# Substitutions in a minibinder against peptidyl-tRNA hydrolase

The binder covered a surface of peptidyl-tRNA hydrolase where helices met loops, with a patch of histidine, phenylalanine and tryptophan rings bordered by lysines and acidic residues.

Target sequence: MGISDWIKKVASAQVKQAIIVRTDLELGKGKLAGQVAHASVAGYRKVLSHFPDVARKWEEEGEKKVVLKISGEKAMLTLFEQAKDAGIPASLIHDAGLTQITPGTATCFSMGPWKEEEIDKLTSELKLL

Starting binder sequence: DRELDELIAEEARIIRRYIARLRERAAELGPGVDWQDVDDDEEDPEIRRLREEAGESWLRKLARERELRRARR

Here is the predicted structure of the unmutated complex.
């Protein structure tokens, strides 16, 4: 598969993972990256358990991910509940005790991997990190 | 394409049925159990069947999408 074909496959992917991060917490880059990685793995495990063909499609198409920002715990938790109510697999990540924030604080969550169209309906107003 | 639209609609119906069954099972397991945490280890034949049907419907849709992409080249 050439580079051009790979780019077309990724651009035409119908399955993606969205990771929603709180920017109001002002986490350091390394800690934020670690939380995002945790959310990605947790989300993948849930999708693999219930929808293995979707998980495999995501892997096959290059594991498309988008990281989006949101400000405020209430806004993030509301969107998380909306994803669950819509039947989109979602995983909420809490901080394990960083010195900058209260232990157990919700820091980010993942949607999917899942159908891009359904994720877009919930995330169209969010900006990329 | 009408065939793809029908496959999309069928897939959506099957996935909704699967999630609805998982929600029913979660309610049977107790308050506060989320459908995503339901163990689908094959003790419920209907959950197993619906998961298989969802996968098959997803694959049929993907096959048609591939055909349409190739036809546009």

The 73-residue binder engaged this surface with two helices and the loop between them. Helix 1 lay against target His50, Phe51 and Trp114, the loop reached target Lys46, Lys84 and Pro89, and helix 2 ran past target Asp53, Val54 and Lys57. All structures and outcomes here were computed, and none was measured.

## 1. Arg69 to Lys

Applied to this binder, Arg69 to Lys was predicted to be roughly neutral for binding. Arg69, in helix 2, sat near the similarly charged target Lys57. Lysine could not be placed reliably, but it kept the positive charge, so any repulsion may have persisted. The starting design was retained.

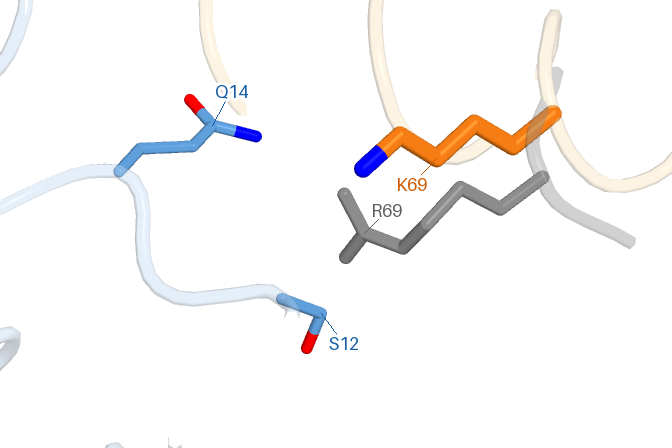
Binder Arg69 to Lys, with the old side chain in gray, the new one in orange, and target Ser12 and Gln14 in blue. These views use one predicted model apiece and draw its polar contacts as dashes; the description keeps to bonds found in a majority of the models.

## 2. Leu59 to Phe

Against the target, Leu59 to Phe made for a worse predicted binder. Leu59, in helix 2, rested against target Asp53, whereas the position of phenylalanine was uncertain. A bulky nonpolar ring may have been a poor neighbor for the carboxylate, and leucine stayed.

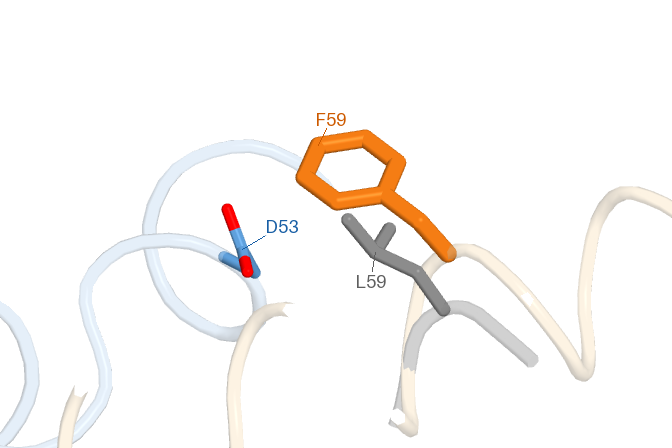
Binder Leu59 to Phe, shown with target Asp53.

## 3. Asp34 to Ile

The computed verdict on Asp34 to Ile was reduced binding. Asp34, in the binder's loop, formed a salt bridge with target Lys84. The variant gave no dependable geometry, but loss of the negative charge was a plausible cause. It was dropped.

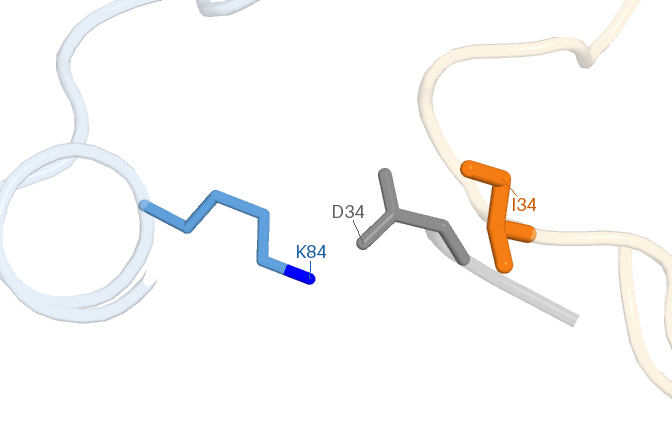
Binder Asp34 to Ile, shown with target Lys84.

## 4. Gly55 to Ala

Gly55 to Ala was predicted to benefit binding, and the variant became the best design so far. Both residues only grazed target Asp53 from helix 2. Elsewhere, binder Arg66 no longer sat near the like charge of target Lys57, while binder Ile19 lost its packing against target Phe51. These mixed changes gave no clear explanation, although alanine may have steadied the helix.

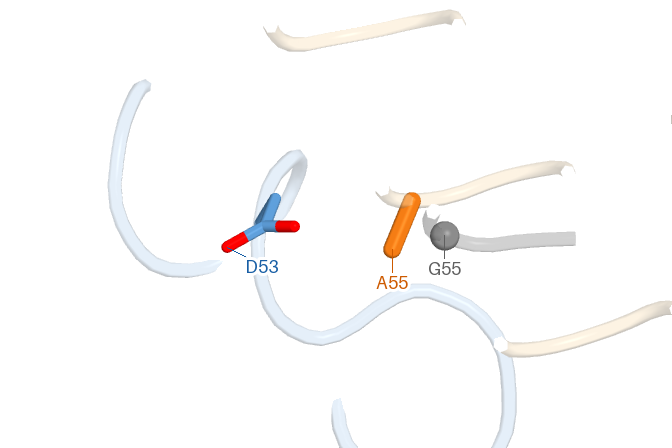
Binder Gly55 to Ala, shown with target Asp53.

## 5. Asp37 to Phe

Asp37 to Phe made for a far worse binder in the prediction and was discarded. Asp37, in the loop, had only marginal contact with target Lys46, and phenylalanine could not be located with confidence. So slight a contact did not explain so large a loss.

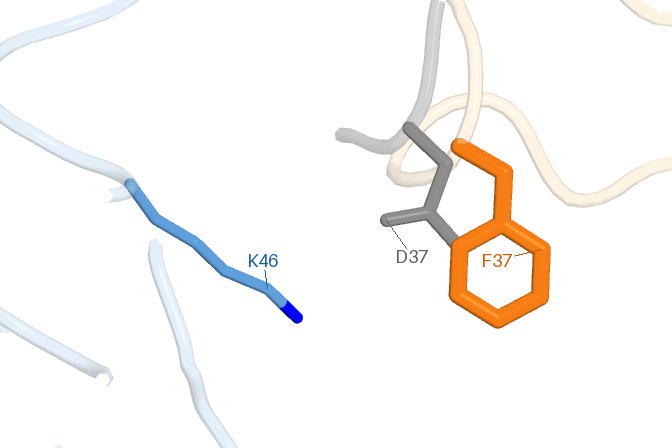
Binder Asp37 to Phe, overlaid on the earlier design's pose with target Lys46.

## 6. Leu59 to Arg

The verdict on Leu59 to Arg was improved predicted binding. In the best design so far, Leu59 merely brushed target Asp53. Arginine packed against that residue and formed a salt bridge with it, suggesting that a long, positive side chain suited this acidic spot. Arg59 was carried forward with Ala55.

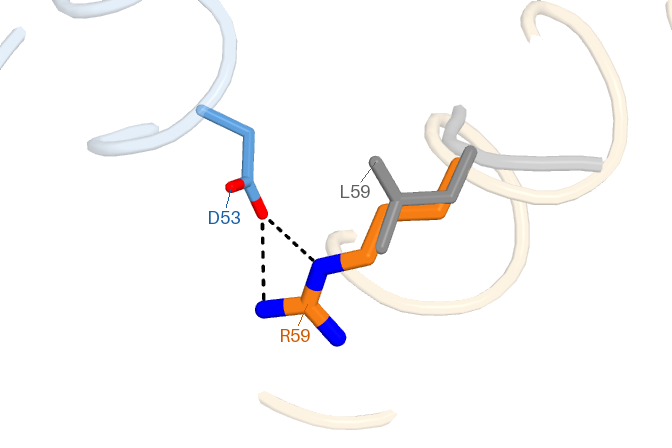
Binder Leu59 to Arg, shown with target Asp53.

## 7. Asp34 to Gln

Applied to this binder, Asp34 to Gln was predicted to be strongly detrimental. Glutamine's placement was unresolved, but a neutral amide could not reproduce the loop's salt bridge to target Lys84. Together with the isoleucine result, this suggested that charge mattered beyond polarity alone. Asp34 stayed.

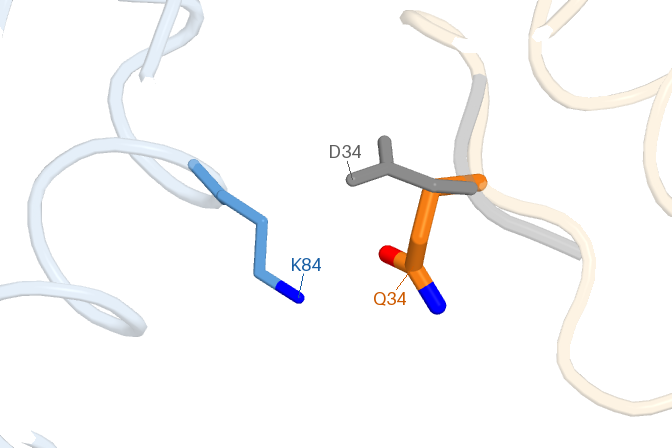
Binder Asp34 to Gln, shown with target Lys84.

## 8. Tyr18 to Glu

Against the target, Tyr18 to Glu made for a much poorer predicted binder. From helix 1, Tyr18 hydrogen-bonded to target His50 and packed against both His50 and Phe51. The variant yielded no trustworthy arrangement, but glutamate probably could not replace the ring's broad packing surface. Tyrosine was kept.

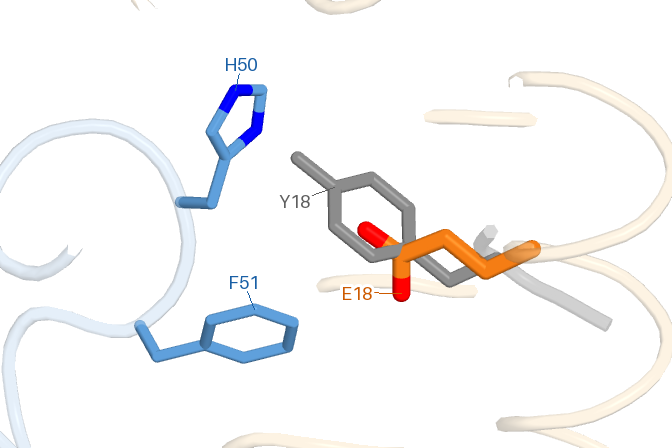
Binder Tyr18 to Glu, overlaid on the earlier design's pose with target His50 and Phe51.

## 9. Trp58 to Phe

The computed verdict on Trp58 to Phe was essentially unchanged binding. Trp58, in helix 2, lay against target Val15, Asp53, Val54, Lys57 and Lys115. Phenylalanine lost Val15 and Lys115 but kept the rest, so a smaller ring apparently supplied the packing that mattered. The best design so far retained Trp58.

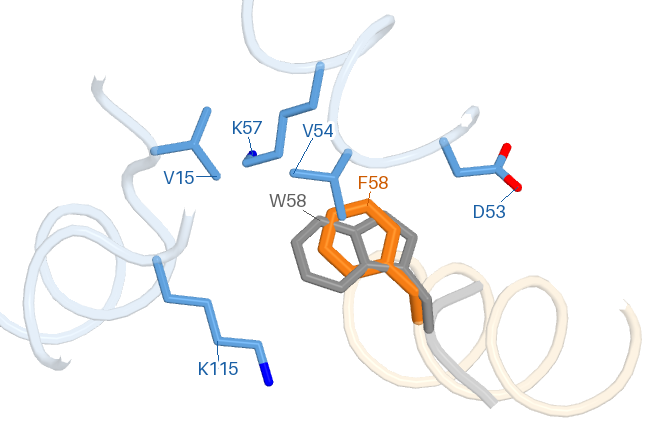
Binder Trp58 to Phe, shown with target Val15, Asp53, Val54, Lys57 and Lys115.

## 10. Arg59 to Pro

Arg59 to Pro was predicted to harm binding severely and was not kept. It removed the side chain that packed and paired with target Asp53, and no reliable binding geometry emerged. Proline lacks a backbone amide hydrogen, so it may also have distorted helix 2.

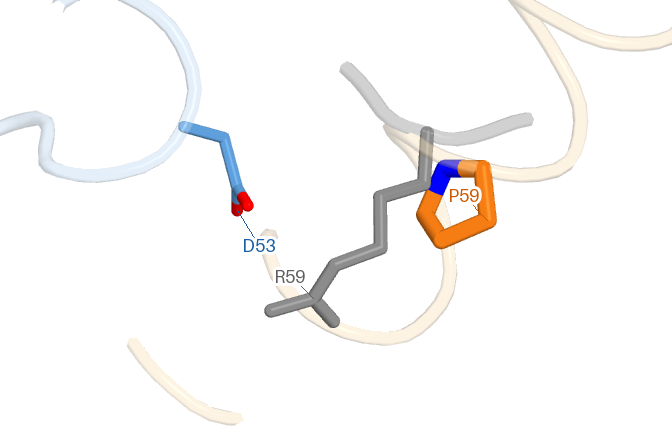
Binder Arg59 to Pro, overlaid on the earlier design's pose with target Asp53.

## 11. Tyr18 to Asp

Tyr18 to Asp made for a far worse modelled binder and was set aside. Aspartate's contacts could not be established. As with glutamate, the likely cost was trading an aromatic ring for a carboxylate beside target His50 and Phe51.

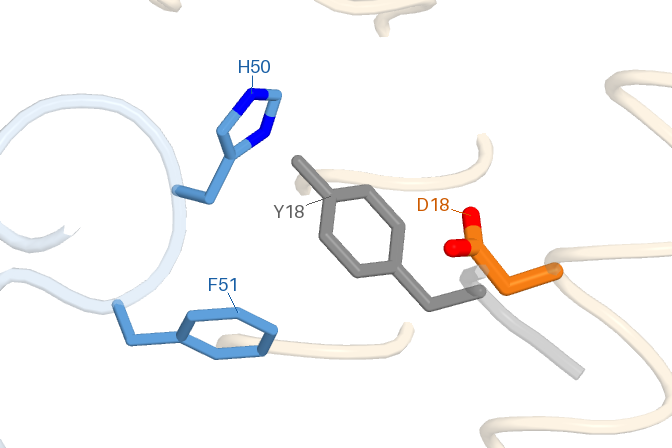
Binder Tyr18 to Asp, overlaid on the earlier design's pose with target His50 and Phe51.

## 12. Ile19 to His

The verdict on Ile19 to His was sharply reduced predicted binding. Ile19, in helix 1, nestled against target Gly87, where the absence of a side chain allows close approach. Histidine had no well-defined placement, and its polar ring may have fitted this spot poorly. Isoleucine remained.

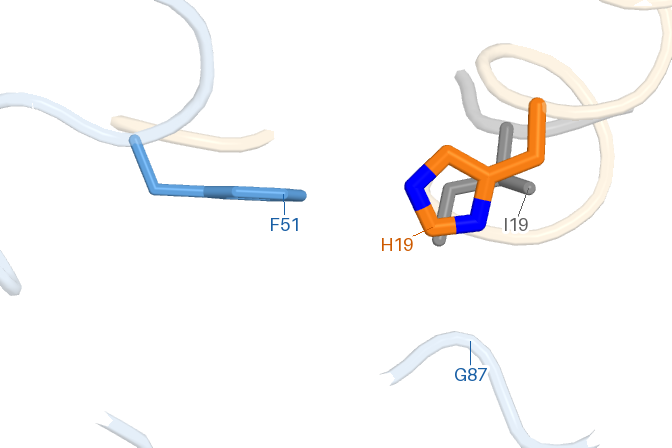
Binder Ile19 to His, shown with target Phe51 and Gly87.

## 13. Asp37 to Gln

Applied to this binder, Asp37 to Gln was predicted to be highly detrimental and was dropped. Aspartate's faint touch on target Lys46 gave way to no consistent contact, although binder Trp35 gained packing against target Phe51 and Pro89. The contacts did not account for the loss. Since phenylalanine also fared badly, aspartate may have contributed through its charge or by shaping the loop.

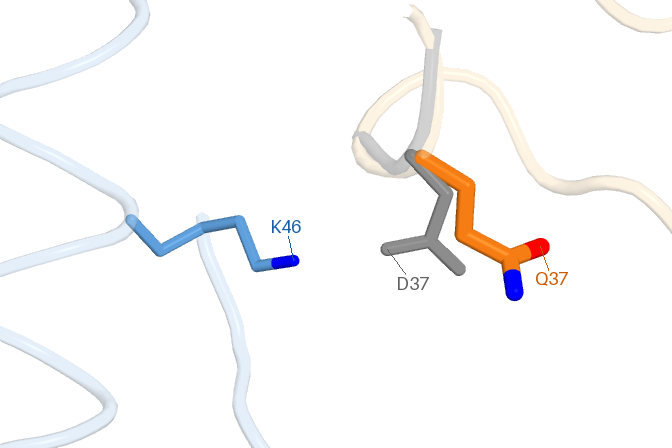
Binder Asp37 to Gln, shown with target Lys46.

## 14. Gln36 to Trp

Against the target, Gln36 to Trp made for a better predicted binder and was carried forward. Tryptophan preserved this loop position's packing against target Lys46 and Pro89 and its backbone hydrogen bond to target His50. It gave up a hydrogen bond to the backbone of target Ala90 but added packing against target Phe80, Lys84 and Ala90.

Nearby, binder Asp34 gained packing against target Lys84, as did binder Trp35 against target Phe51 and Pro89. The large indole appeared to fill this site better and help seat the loop.

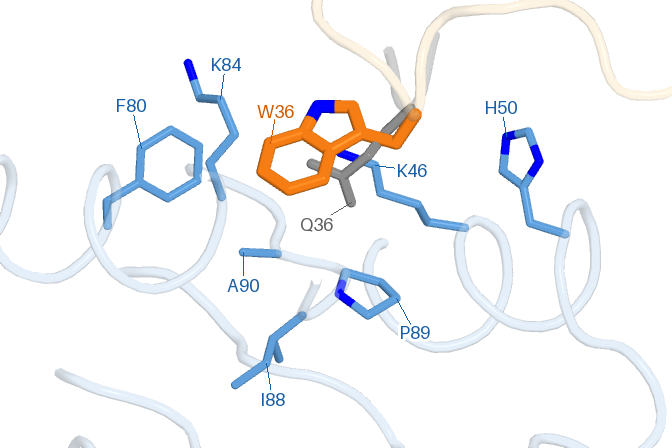
Binder Gln36 to Trp, shown with target Lys46, His50, Phe80, Lys84, Ile88, Pro89 and Ala90.

## 15. Asp40 to Pro

The computed verdict on Asp40 to Pro was improved binding. Asp40, in the loop, had touched and hydrogen-bonded to target Ser49. Proline instead rested against target His50, while binder Arg51 gained a hydrogen bond to the backbone of target Ser49. The rigid ring may have held the loop in a favorable shape. This variant became the best design so far.

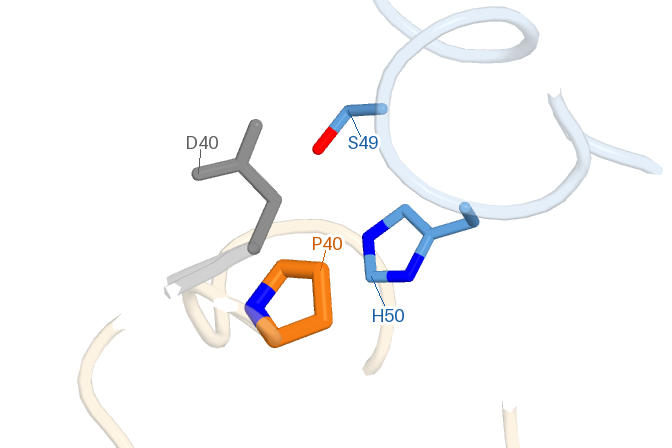
Binder Asp40 to Pro, shown with target Ser49 and His50.

## 16. Arg72 to Asp

Arg72 to Asp was predicted to be about neutral for binding. Arg72, at the end of helix 2, leaned on target Trp6, which aspartate scarcely reached. Binder Leu68 also lost its packing there, suggesting that this edge of the interface contributed little. Arg72 stayed.

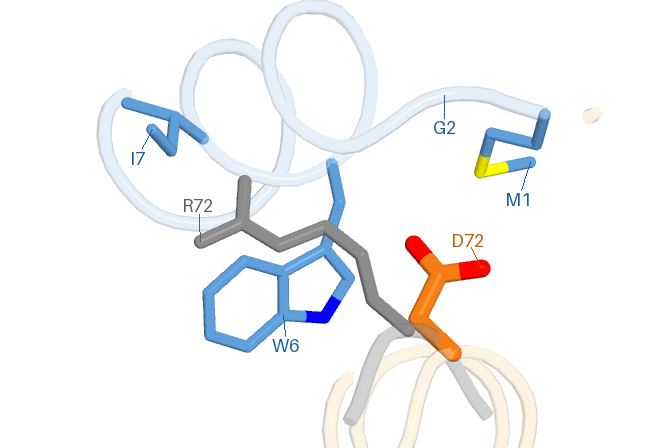
Binder Arg72 to Asp, shown with target Met1, Gly2, Trp6 and Ile7.

## 17. Trp58 to Phe

With Trp36 and Pro40 now in the binder, Trp58 to Phe again left predicted binding about the same. Phenylalanine kept target Asp53, Val54 and Lys57 and gave up Val15 and Lys115. Packing of binder Leu4 against target Lys9 and binder Leu68 against target Trp6 also disappeared, at no evident cost. Trp58 was retained.

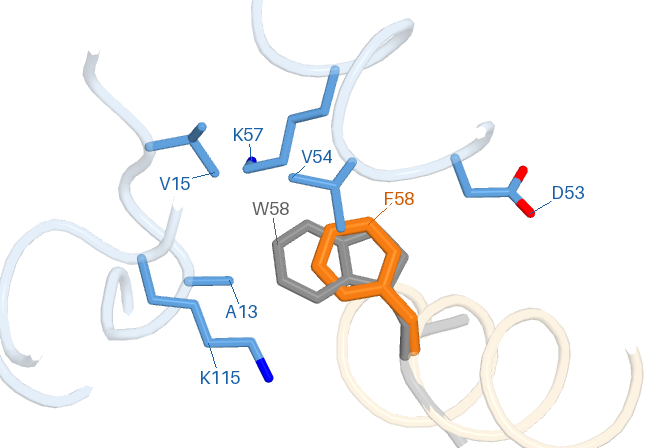
Binder Trp58 to Phe, shown with target Ala13, Val15, Asp53, Val54, Lys57 and Lys115.

## The resulting design and the target's preferences

The best design overall combined Gly55 to Ala, Leu59 to Arg, Gln36 to Trp and Asp40 to Pro. It was predicted to bind far better than the start, with a confidently modelled interface.

Final binder sequence: DRELDELIAEEARIIRRYIARLRERAAELGPGVDWWDVDPDEEDPEIRRLREEAAESWRRKLARERELRRARR

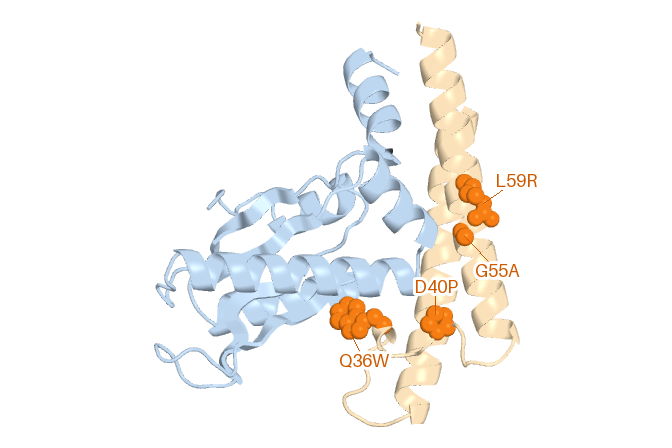
The whole final complex, with the target in pale blue, the binder in pale orange and the side chains that differ from the start as orange spheres.

The predictions favored aromatic and nonpolar packing around target His50, Phe51, Gly87 and Pro89, supplied by binder Tyr18 and Ile19 in helix 1 and Trp36 and Pro40 in the loop. Binder Ile15 and Trp35 shared this surface but were not varied. Complementary charges were favored at its borders, with binder Asp34 facing target Lys84 and binder Arg59 facing target Asp53. In helix 2, alanine was preferred to glycine at position 55, either tryptophan or phenylalanine served at 58, and positions 69 and 72 tolerated the substitutions tried.

The predictions disfavored acidic residues at binder position 18, histidine at 19, neutral replacements for Asp34, and phenylalanine or proline at 59. They also favored keeping binder Asp37, even though it made little direct contact with the target.